The target is an antibiotic biosynthesis monooxygenase, or possibly one domain of it, from an Anaerolineales bacterium. Its binding site is mostly helical, with some strand and loop residues.

Target sequence: MYGTIAKVTAQPDKIEALRALAARLELAPGQIARYVYRMDANPQEYMLVAVFENRAAYQANATSPAQHKRFMELRSLLTADPEWHDGDIVDSQVQ

The starting design is a 64-residue minibinder that meets the site with two helices: NNLTEEEREVAIEGAEAILEALMEAFREVYEASQENPSEELERLQDILFNAIRSAWKYLMKLMQ

A model of the two together, with the target as the first chain:
Amino acid sequence: MYGTIAKVTAQPDKIEALRALAARLELAPGQIARYVYRMDANPQEYMLVAVFENRAAYQANATSPAQHKRFMELRSLLTADPEWHDGDIVDSQVQ
Amino acid sequence: NNLTEEEREVAIEGAEAILEALMEAFREVYEASQENPSEELERLQDILFNAIRSAWKYLMKLMQ
């Protein structure tokens, strides 16, 4: 499995728009899971977690025209570019 | 950000064209790798992915 943990910071007046954008997203081909954290220390700060079957599936989605459009919409709600932390998932357990 | 408005618009158009070309190249390499996997194609996917991330970052900076 492969994925990202992306830190994003919402503009103060765009928090509801960010939540609405997140609520509309469906899982992409090869995506196993998605988690969206609102951070306790800063309610404008979110961690977007995506889990994919493998690196190729992650990269294929991230470079698709549909996902590019979503990145542009997401960026319009943020104070800065997302901080991407891509990596292999070397251990996982789900009940 | 010392660009004139005209210079910024030209740079944005160029960055968008480069990004589109990189994304198309990635899809072609990805499709080839799905049919005939190889270490070289996997390296090309990584190179193109990183280039796309860099191009996107540049485009966002121009649009500020």

The site includes target residues from Arg55 to Ser76, along with Asp81, Trp84 and Asp86. All structures and binding outcomes here come from computer predictions, not measurements. Each mutant is built from, and compared with, the best design so far, called the template.

## Mutant 1

Binder Arg27 touches target Pro65, Phe49 lies against target Tyr58, Gln59, Ala62 and Thr63, and Lys57 grazes target Asp81. Does Arg27→Phe + Phe49→Tyr + Lys57→Val bind better or worse than the template?

Far worse; predicted binding drops sharply. No reliable bound structure emerges, so contacts cannot identify the cause.

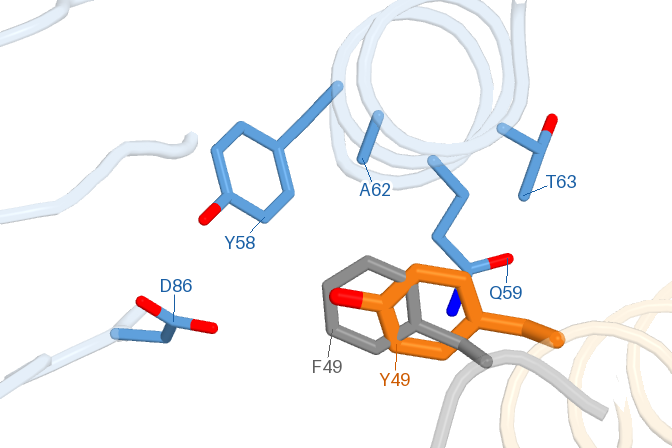
Phe49→Tyr, with the old side chain gray and the new orange, beside target Tyr58, Gln59 and Thr63 in blue. The close-ups each come from a single predicted structure, whose polar contacts are dashed; the description keeps to bonds found in a majority of the models.

## Mutant 2

Binder Leu19 brushes target His68, while Phe26 rests on target Gln59, Ala60 and Thr63, a patch it partly shares with binder Phe49. Does Leu19→Phe + Phe26→Met + Phe49→Arg improve binding?

No, predicted binding is much worse, and the binder has no dependable placement. Replacing both rings on this patch, one with a charge, may spoil the packing.

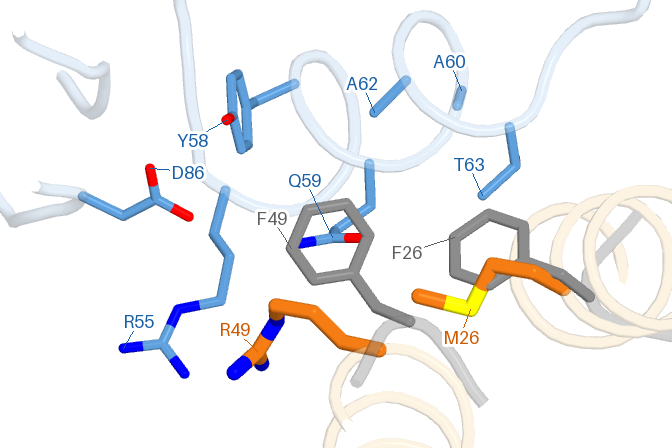
Phe49→Arg and Phe26→Met near target Tyr58, Gln59, Ala60 and Thr63.

## Mutant 3

Binder Trp56 spans target Phe71, Arg75, Asp81 and Pro82, Phe49 covers the patch around target Gln59, and Ile18 has no lasting contact. Is binding better with Ile18→Val + Phe49→Val + Trp56→Gln?

No, it is predicted to be far worse. Val49 reaches only target Gln59. Gln56 hydrogen-bonds to target His68 and binder Met60 gains target Phe71, apparently too little to replace two large aromatic surfaces.

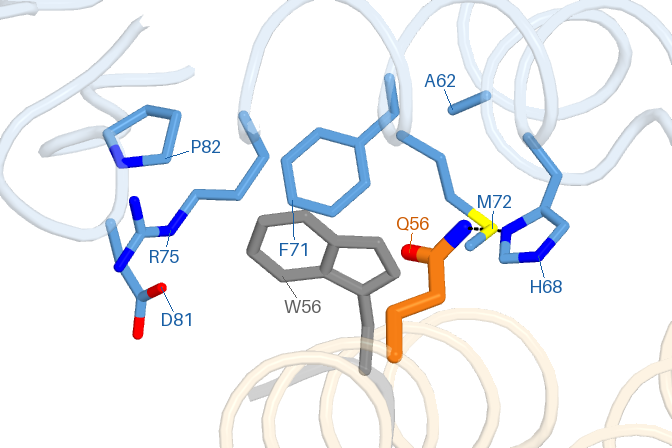
Trp56→Gln among target His68, Phe71, Arg75 and Asp81.

## Mutant 4

Binder Gln45 only skims target Gln59, while Trp56 covers target Phe71 and its surroundings. Does Gln45→Arg + Trp56→Gln undermine what the template does well?

No, it builds on it: predicted binding improves, and this becomes the template. Arg45 lies against target Ala56 and hydrogen-bonds to target Gln59, despite the like charge of target Arg55 nearby. Gln56 again bonds to target His68. The tryptophan thus seems dispensable here, though neither substitution is tested alone.

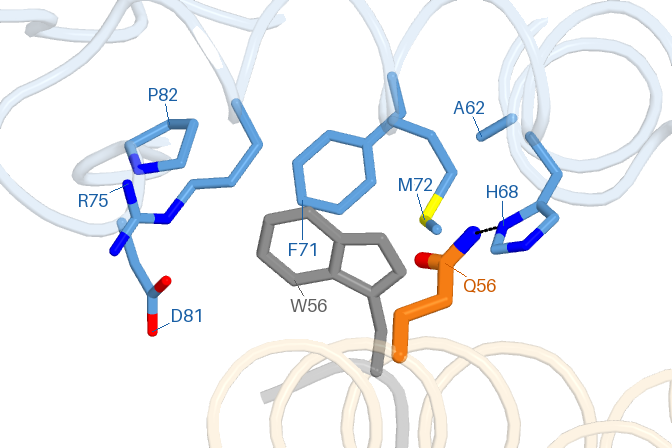
Trp56→Gln beside target His68, Phe71, Met72 and Arg75.

## Mutant 5

Binder Arg45 contacts target Ala56 and Gln59, Phe49 contacts target Tyr58, Gln59 and Thr63, and Lys61 has no steady partner. What should Arg45→Met + Phe49→Val + Lys61→Arg do to binding?

Weaken it, according to the prediction. Met45 hardly reaches target Gln59, Val49 touches only that residue, and binder Glu42 loses its salt bridge to target Arg55. The polar and packing losses probably add up.

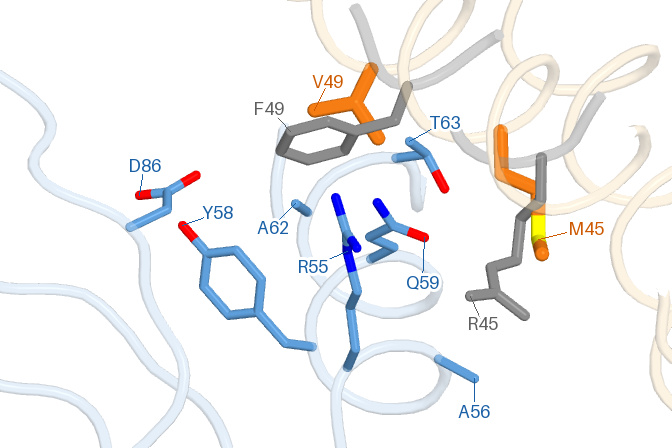
Phe49→Val and Arg45→Met near target Arg55, Ala56, Tyr58 and Gln59.

## Mutant 6

Binder Phe49 sits on target Tyr58, Gln59 and Thr63, Lys57 grazes target Asp81, and Met60 meets target Phe71, Met72 and Arg75. Is Phe49→Val + Lys57→Ala + Met60→Phe a better or worse binder than the template?

Better; predicted binding improves, and all three substitutions carry forward. Phe60 lies across target Met72, Arg75 and Ser76, while Val49 keeps only target Gln59. The new ring may offset the lost one, but its contribution is not isolated.

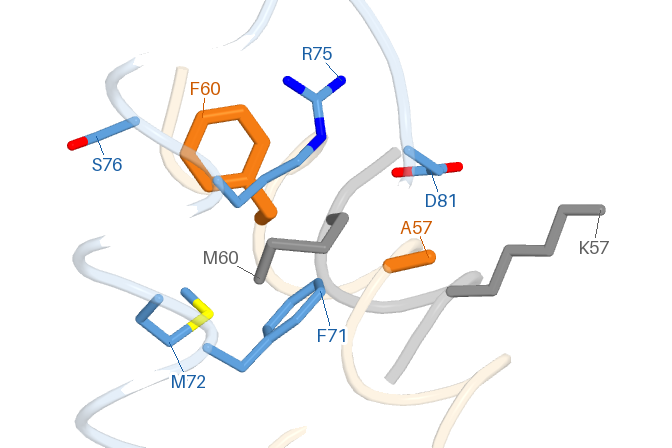
Met60→Phe and Lys57→Ala beside target Met72, Arg75, Ser76 and Asp81.

## Mutant 7

Binder Phe26 covers target Gln59, Ala60 and Thr63, Arg45 bonds to target Gln59, and Met63 brushes target Met72. Does Phe26→Gln + Arg45→Leu + Met63→Tyr raise affinity?

No, computed binding falls steeply. Gln26 hydrogen-bonds to target Thr63 and Tyr63 meets target Met72, but the ring's broader packing and the arginine's hydrogen bond are gone, which probably matters more.

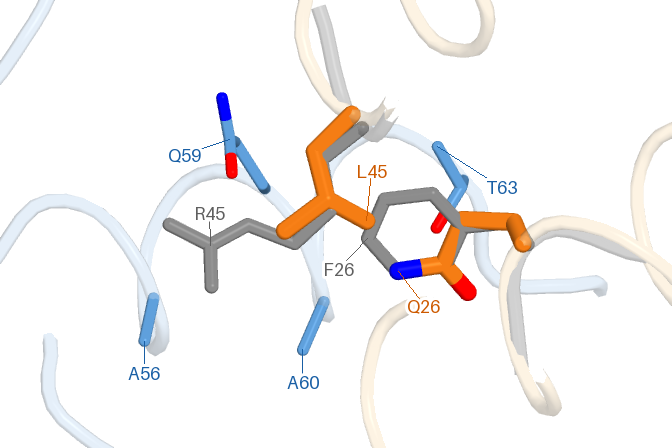
Phe26→Gln and Arg45→Leu near target Ala56, Gln59, Ala60 and Thr63.

## Mutant 8

Binder Phe26 rests around target Ala60, Gln56 engages target His68 and Phe71, and Leu59 skims target His68 and Met72. Does the binder hold better with Phe26→Tyr + Gln56→Arg + Leu59→Phe?

No, far worse in the prediction. Tyr26 hydrogen-bonds to target Gln59, Arg56 to the backbone of target Ala62 and Ser64, and Phe59 presses on target His68 and Met72. Yet binder Leu19, Met23 and Tyr30 lose contacts, suggesting that the added bulk displaces the first helix.

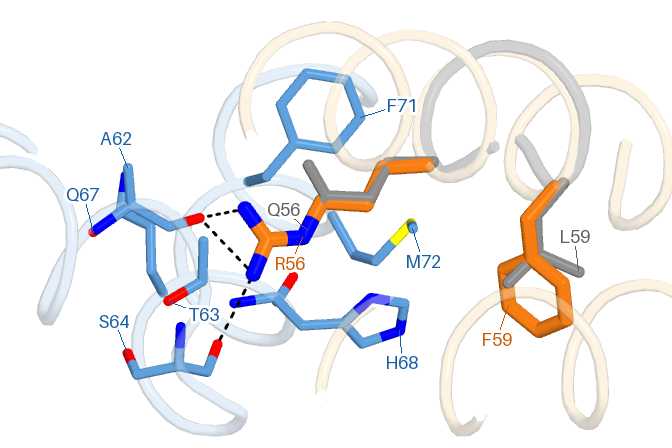
Gln56→Arg and Leu59→Phe among target Ala62, Ser64, His68 and Met72.

## Mutant 9

Binder Leu19 touches target His68, and Phe26 the patch around target Ala60. Binder Arg53 hydrogen-bonds to target Tyr58, leans on target Trp84 and forms a salt bridge with target Asp86. Does Leu19→Phe + Phe26→Met + Arg53→Met undermine the template?

Yes, predicted binding suffers badly, and no trustworthy complex results. One plausible cause is that methionine supplies neither arginine's charge nor its hydrogen-bond donors.

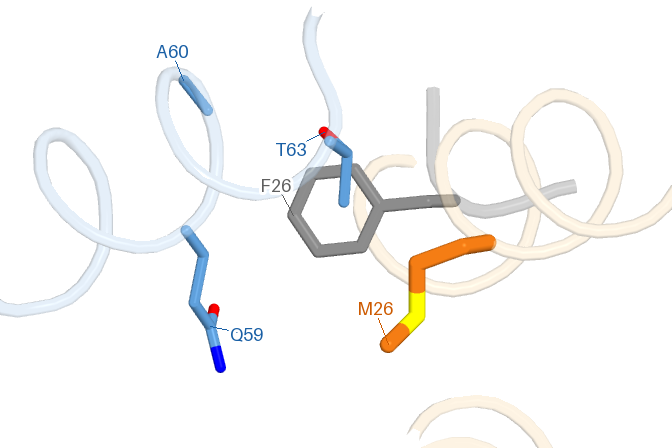
Phe26→Met beside target Gln59, Ala60 and Thr63.

## Mutant 10

Binder Tyr30 lies on target Ala56 and Ala60, Arg53 pairs with target Asp86, and Gln56 bonds to target His68. What would you expect from Tyr30→Phe + Arg53→Ile + Gln56→Lys?

Much weaker predicted binding. The bound arrangement is too uncertain to read, although isoleucine cannot keep the salt bridge, which may contribute.

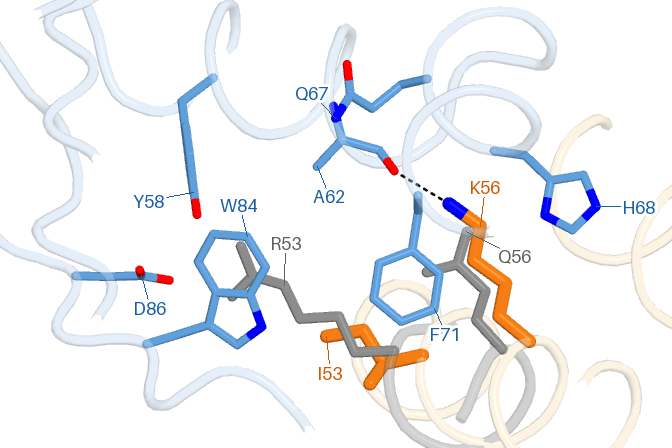
Gln56→Lys and Arg53→Ile near target Tyr58, His68, Trp84 and Asp86.

## Mutant 11

Binder Phe26 and Ile52 both touch target Thr63, while Arg53 engages target Tyr58, Trp84 and Asp86. Does Phe26→Arg + Ile52→Ser + Arg53→Ile bind better or worse?

Much worse; computed binding drops, with no reliable placement. Making two nonpolar contacts polar while removing a charged partner probably mismatches the surface.

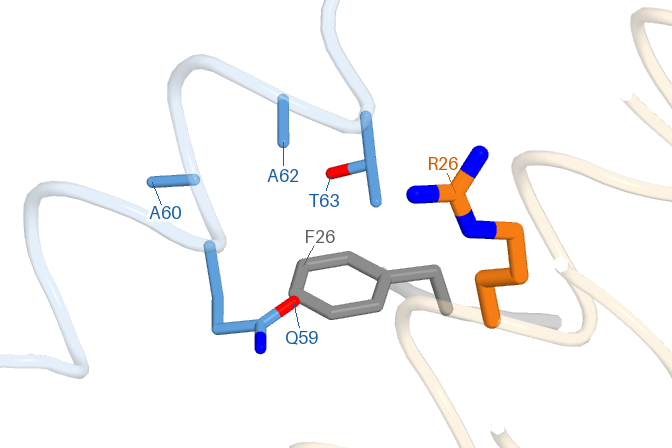
Phe26→Arg near target Gln59, Ala60, Ala62 and Thr63.

## Mutant 12

Binder Phe26 covers target Gln59, Ala60 and Thr63, Gln34 grazes target Ala56, and Leu59 skims target His68 and Met72. Does Phe26→Tyr + Gln34→Met + Leu59→Ile improve binding?

No, predicted binding stays about the same, and the template is kept. Tyr26 still lies on target Gln59 and Thr63 and hydrogen-bonds to the former, while binder Met23 and Tyr30 lose some packing. Retaining an aromatic ring may explain the tolerance.

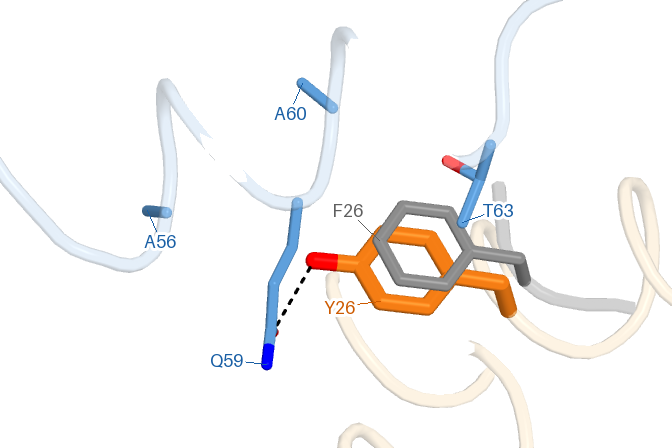
Phe26→Tyr beside target Ala56, Gln59, Ala60 and Thr63.

## Mutant 13

Binder Met23 touches target Thr63, Ser64 and His68, Asp46 pairs with target Arg55 and bonds to target Gln59, and Gln56 bonds to target His68. Is binding better with Met23→Val + Asp46→Gln + Gln56→Glu?

No, it is predicted to be worse. Gln46 and Glu56 preserve the hydrogen bonds, but neutral Gln46 forfeits the salt bridge and short Val23 scarcely reaches target Thr63. Either loss could matter.

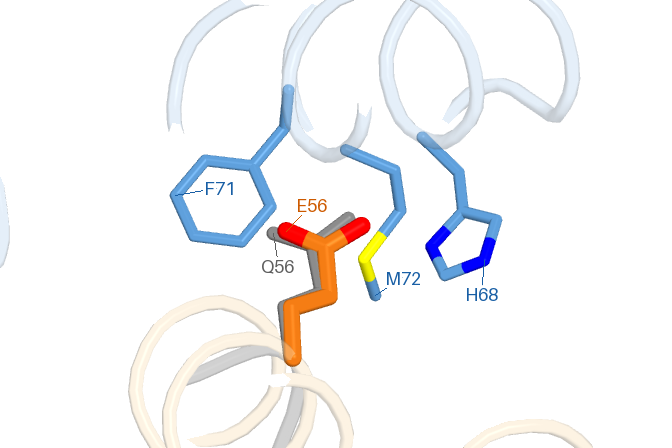
Gln56→Glu beside target His68, Phe71 and Met72.

## Mutant 14

Binder Phe26 rests around target Ala60, Arg53 engages target Tyr58, Trp84 and Asp86, and Leu59 brushes target His68 and Met72. Does Phe26→Leu + Arg53→Tyr + Leu59→Asn undercut the template?

Yes, severely, by the prediction. No dependable structure shows why, but losing both the ring at 26 and the charge at 53 is a likely reason.

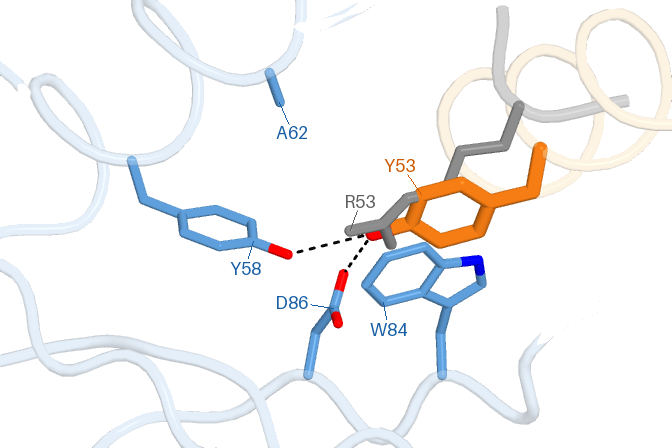
Arg53→Tyr near target Tyr58, Trp84 and Asp86.

## Mutant 15

Binder Asp46 makes polar contacts with target Arg55 and Gln59, as Gln56 does with target His68. What is Asp46→Tyr + Gln56→Met likely to do to binding?

It is predicted to weaken it greatly. Tyr46 only grazes target Gln59, and Met56 lies on target His68 and Phe71 without a hydrogen bond. Packing seems a poor replacement for these polar interactions, even though binder Glu42 now pairs with target Arg55.

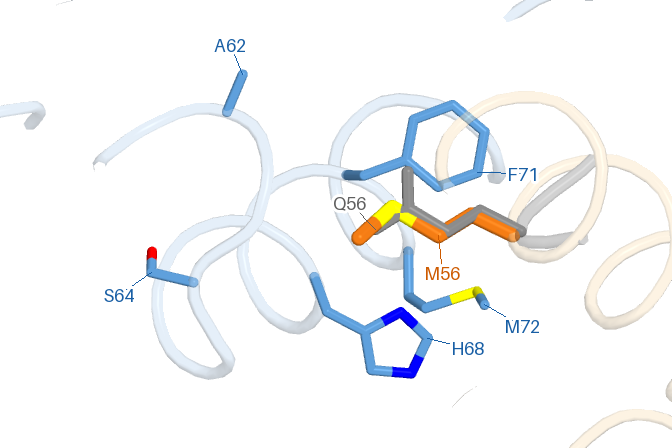
Gln56→Met among target His68, Phe71 and Met72.

## Mutant 16

Binder Ile52 touches target Thr63, while Ser33 and Leu44 make no lasting target contact. Does Ser33→Asn + Leu44→Ala + Ile52→Val bind better or worse than the template?

Better; modelled binding improves, making this the template. Val52 still touches target Thr63, Asn33 and Ala44 gain no partners, and binder Met23 leaves target His68. The contacts do not explain the gain.

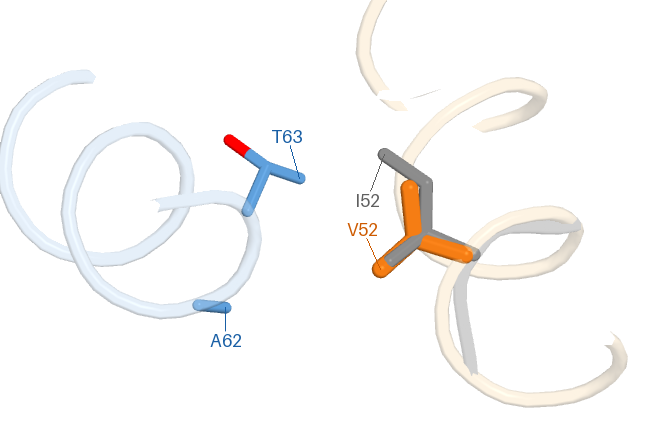
Ile52→Val beside target Ala62 and Thr63.

## Mutant 17

Binder Met23 now rests on target Thr63 and Pro65, and Arg53 engages target Tyr58, Trp84 and Asp86. Does Met23→Leu + Arg53→Lys strengthen binding?

No, predicted binding is worse. Lys53 keeps arginine's partners, but Leu23 misses target Pro65 and binder Leu19 loses target His68. Poorer first-helix packing may be responsible.

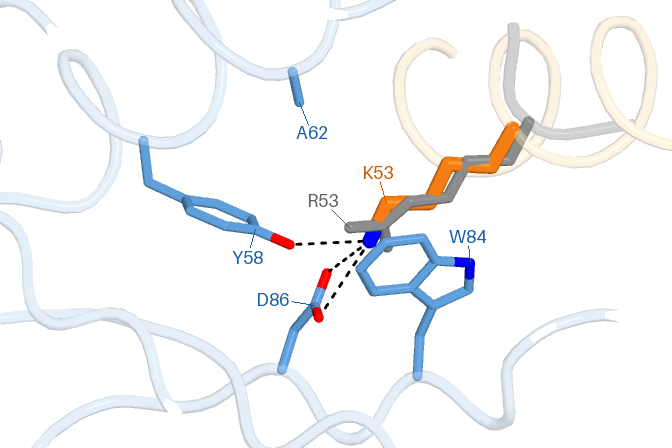
Arg53→Lys near target Tyr58, Trp84 and Asp86.

## Mutant 18

Starting again from binder Met23 on target Thr63 and Pro65, and Arg53 paired with target Asp86, is binding better with Met23→Ile + Arg53→Lys?

No, the prediction is again worse. Ile23 hardly reaches target Thr63 and binder Leu19 loses target His68, while Lys53 keeps its partners. Branched side chains may lack methionine's reach, but both mutants carry lysine, so it could share the blame.

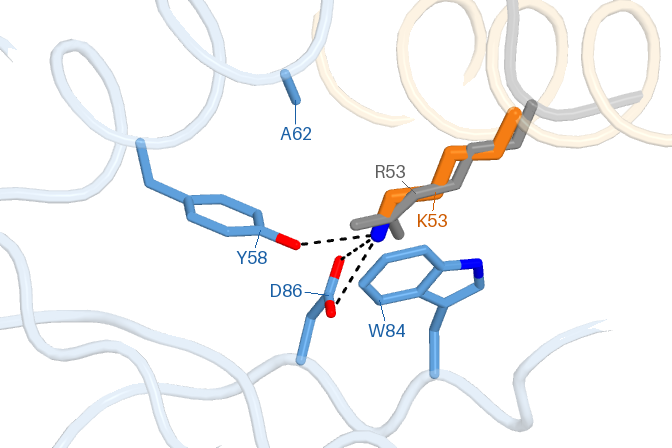
Arg53→Lys beside target Tyr58, Ala62, Trp84 and Asp86.

## Mutant 19

Binder Phe26 covers target Gln59, Ala60 and Thr63, and Phe60 covers target Met72, Arg75 and Ser76. Does Phe26→Val + Phe60→Val undermine the template?

Yes, predicted binding is far weaker. Val26 retains only target Thr63, and Val60 loses target Ser76. Valine is probably too small to replace one or both rings.

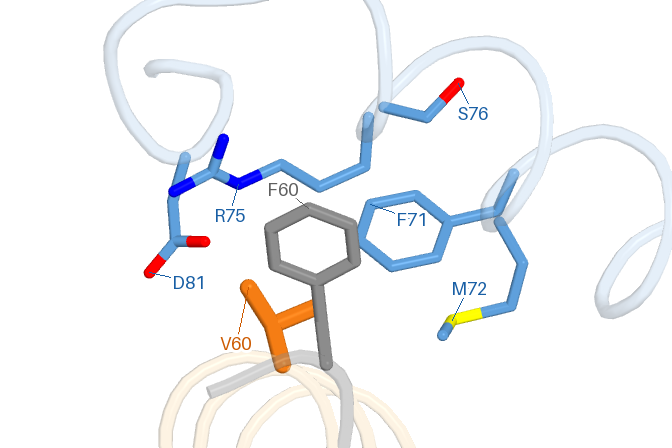
Phe60→Val beside target Met72, Arg75 and Ser76.

## The resulting design

The best design is mutant 16, which has a confidently modelled interface and far better predicted binding than the start. It carries Ser33→Asn + Leu44→Ala + Gln45→Arg + Phe49→Val + Ile52→Val + Trp56→Gln + Lys57→Ala + Met60→Phe.

Final sequence: NNLTEEEREVAIEGAEAILEALMEAFREVYEANQENPSEELERARDILVNAVRSAQAYLFKLMQ

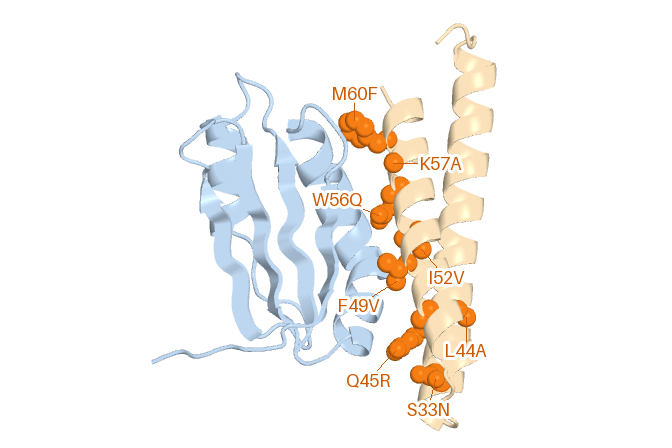
The final complex, with the target pale blue, the binder pale orange and side chains that differ from the start as orange spheres.

## What this target wants

On the binder's first helix, the predictions favor an aromatic ring at 26 against target Gln59 and Thr63, and a long, flexible methionine at 23.

On the second helix, they favor matched polar partners: Arg45 with target Gln59, Asp46 with target Arg55, Gln56 with target His68, and Arg53 with target Tyr58, Trp84 and Asp86. Phe60 supplies packing around target Met72, and in that setting valine suffices at 49 and 52.

The predictions disfavor mutants that remove the ring at 26, neutralize 46, replace Arg53 or enlarge 56 and 59 together. Because every mutant combines substitutions, these preferences are inferences from the overall pattern.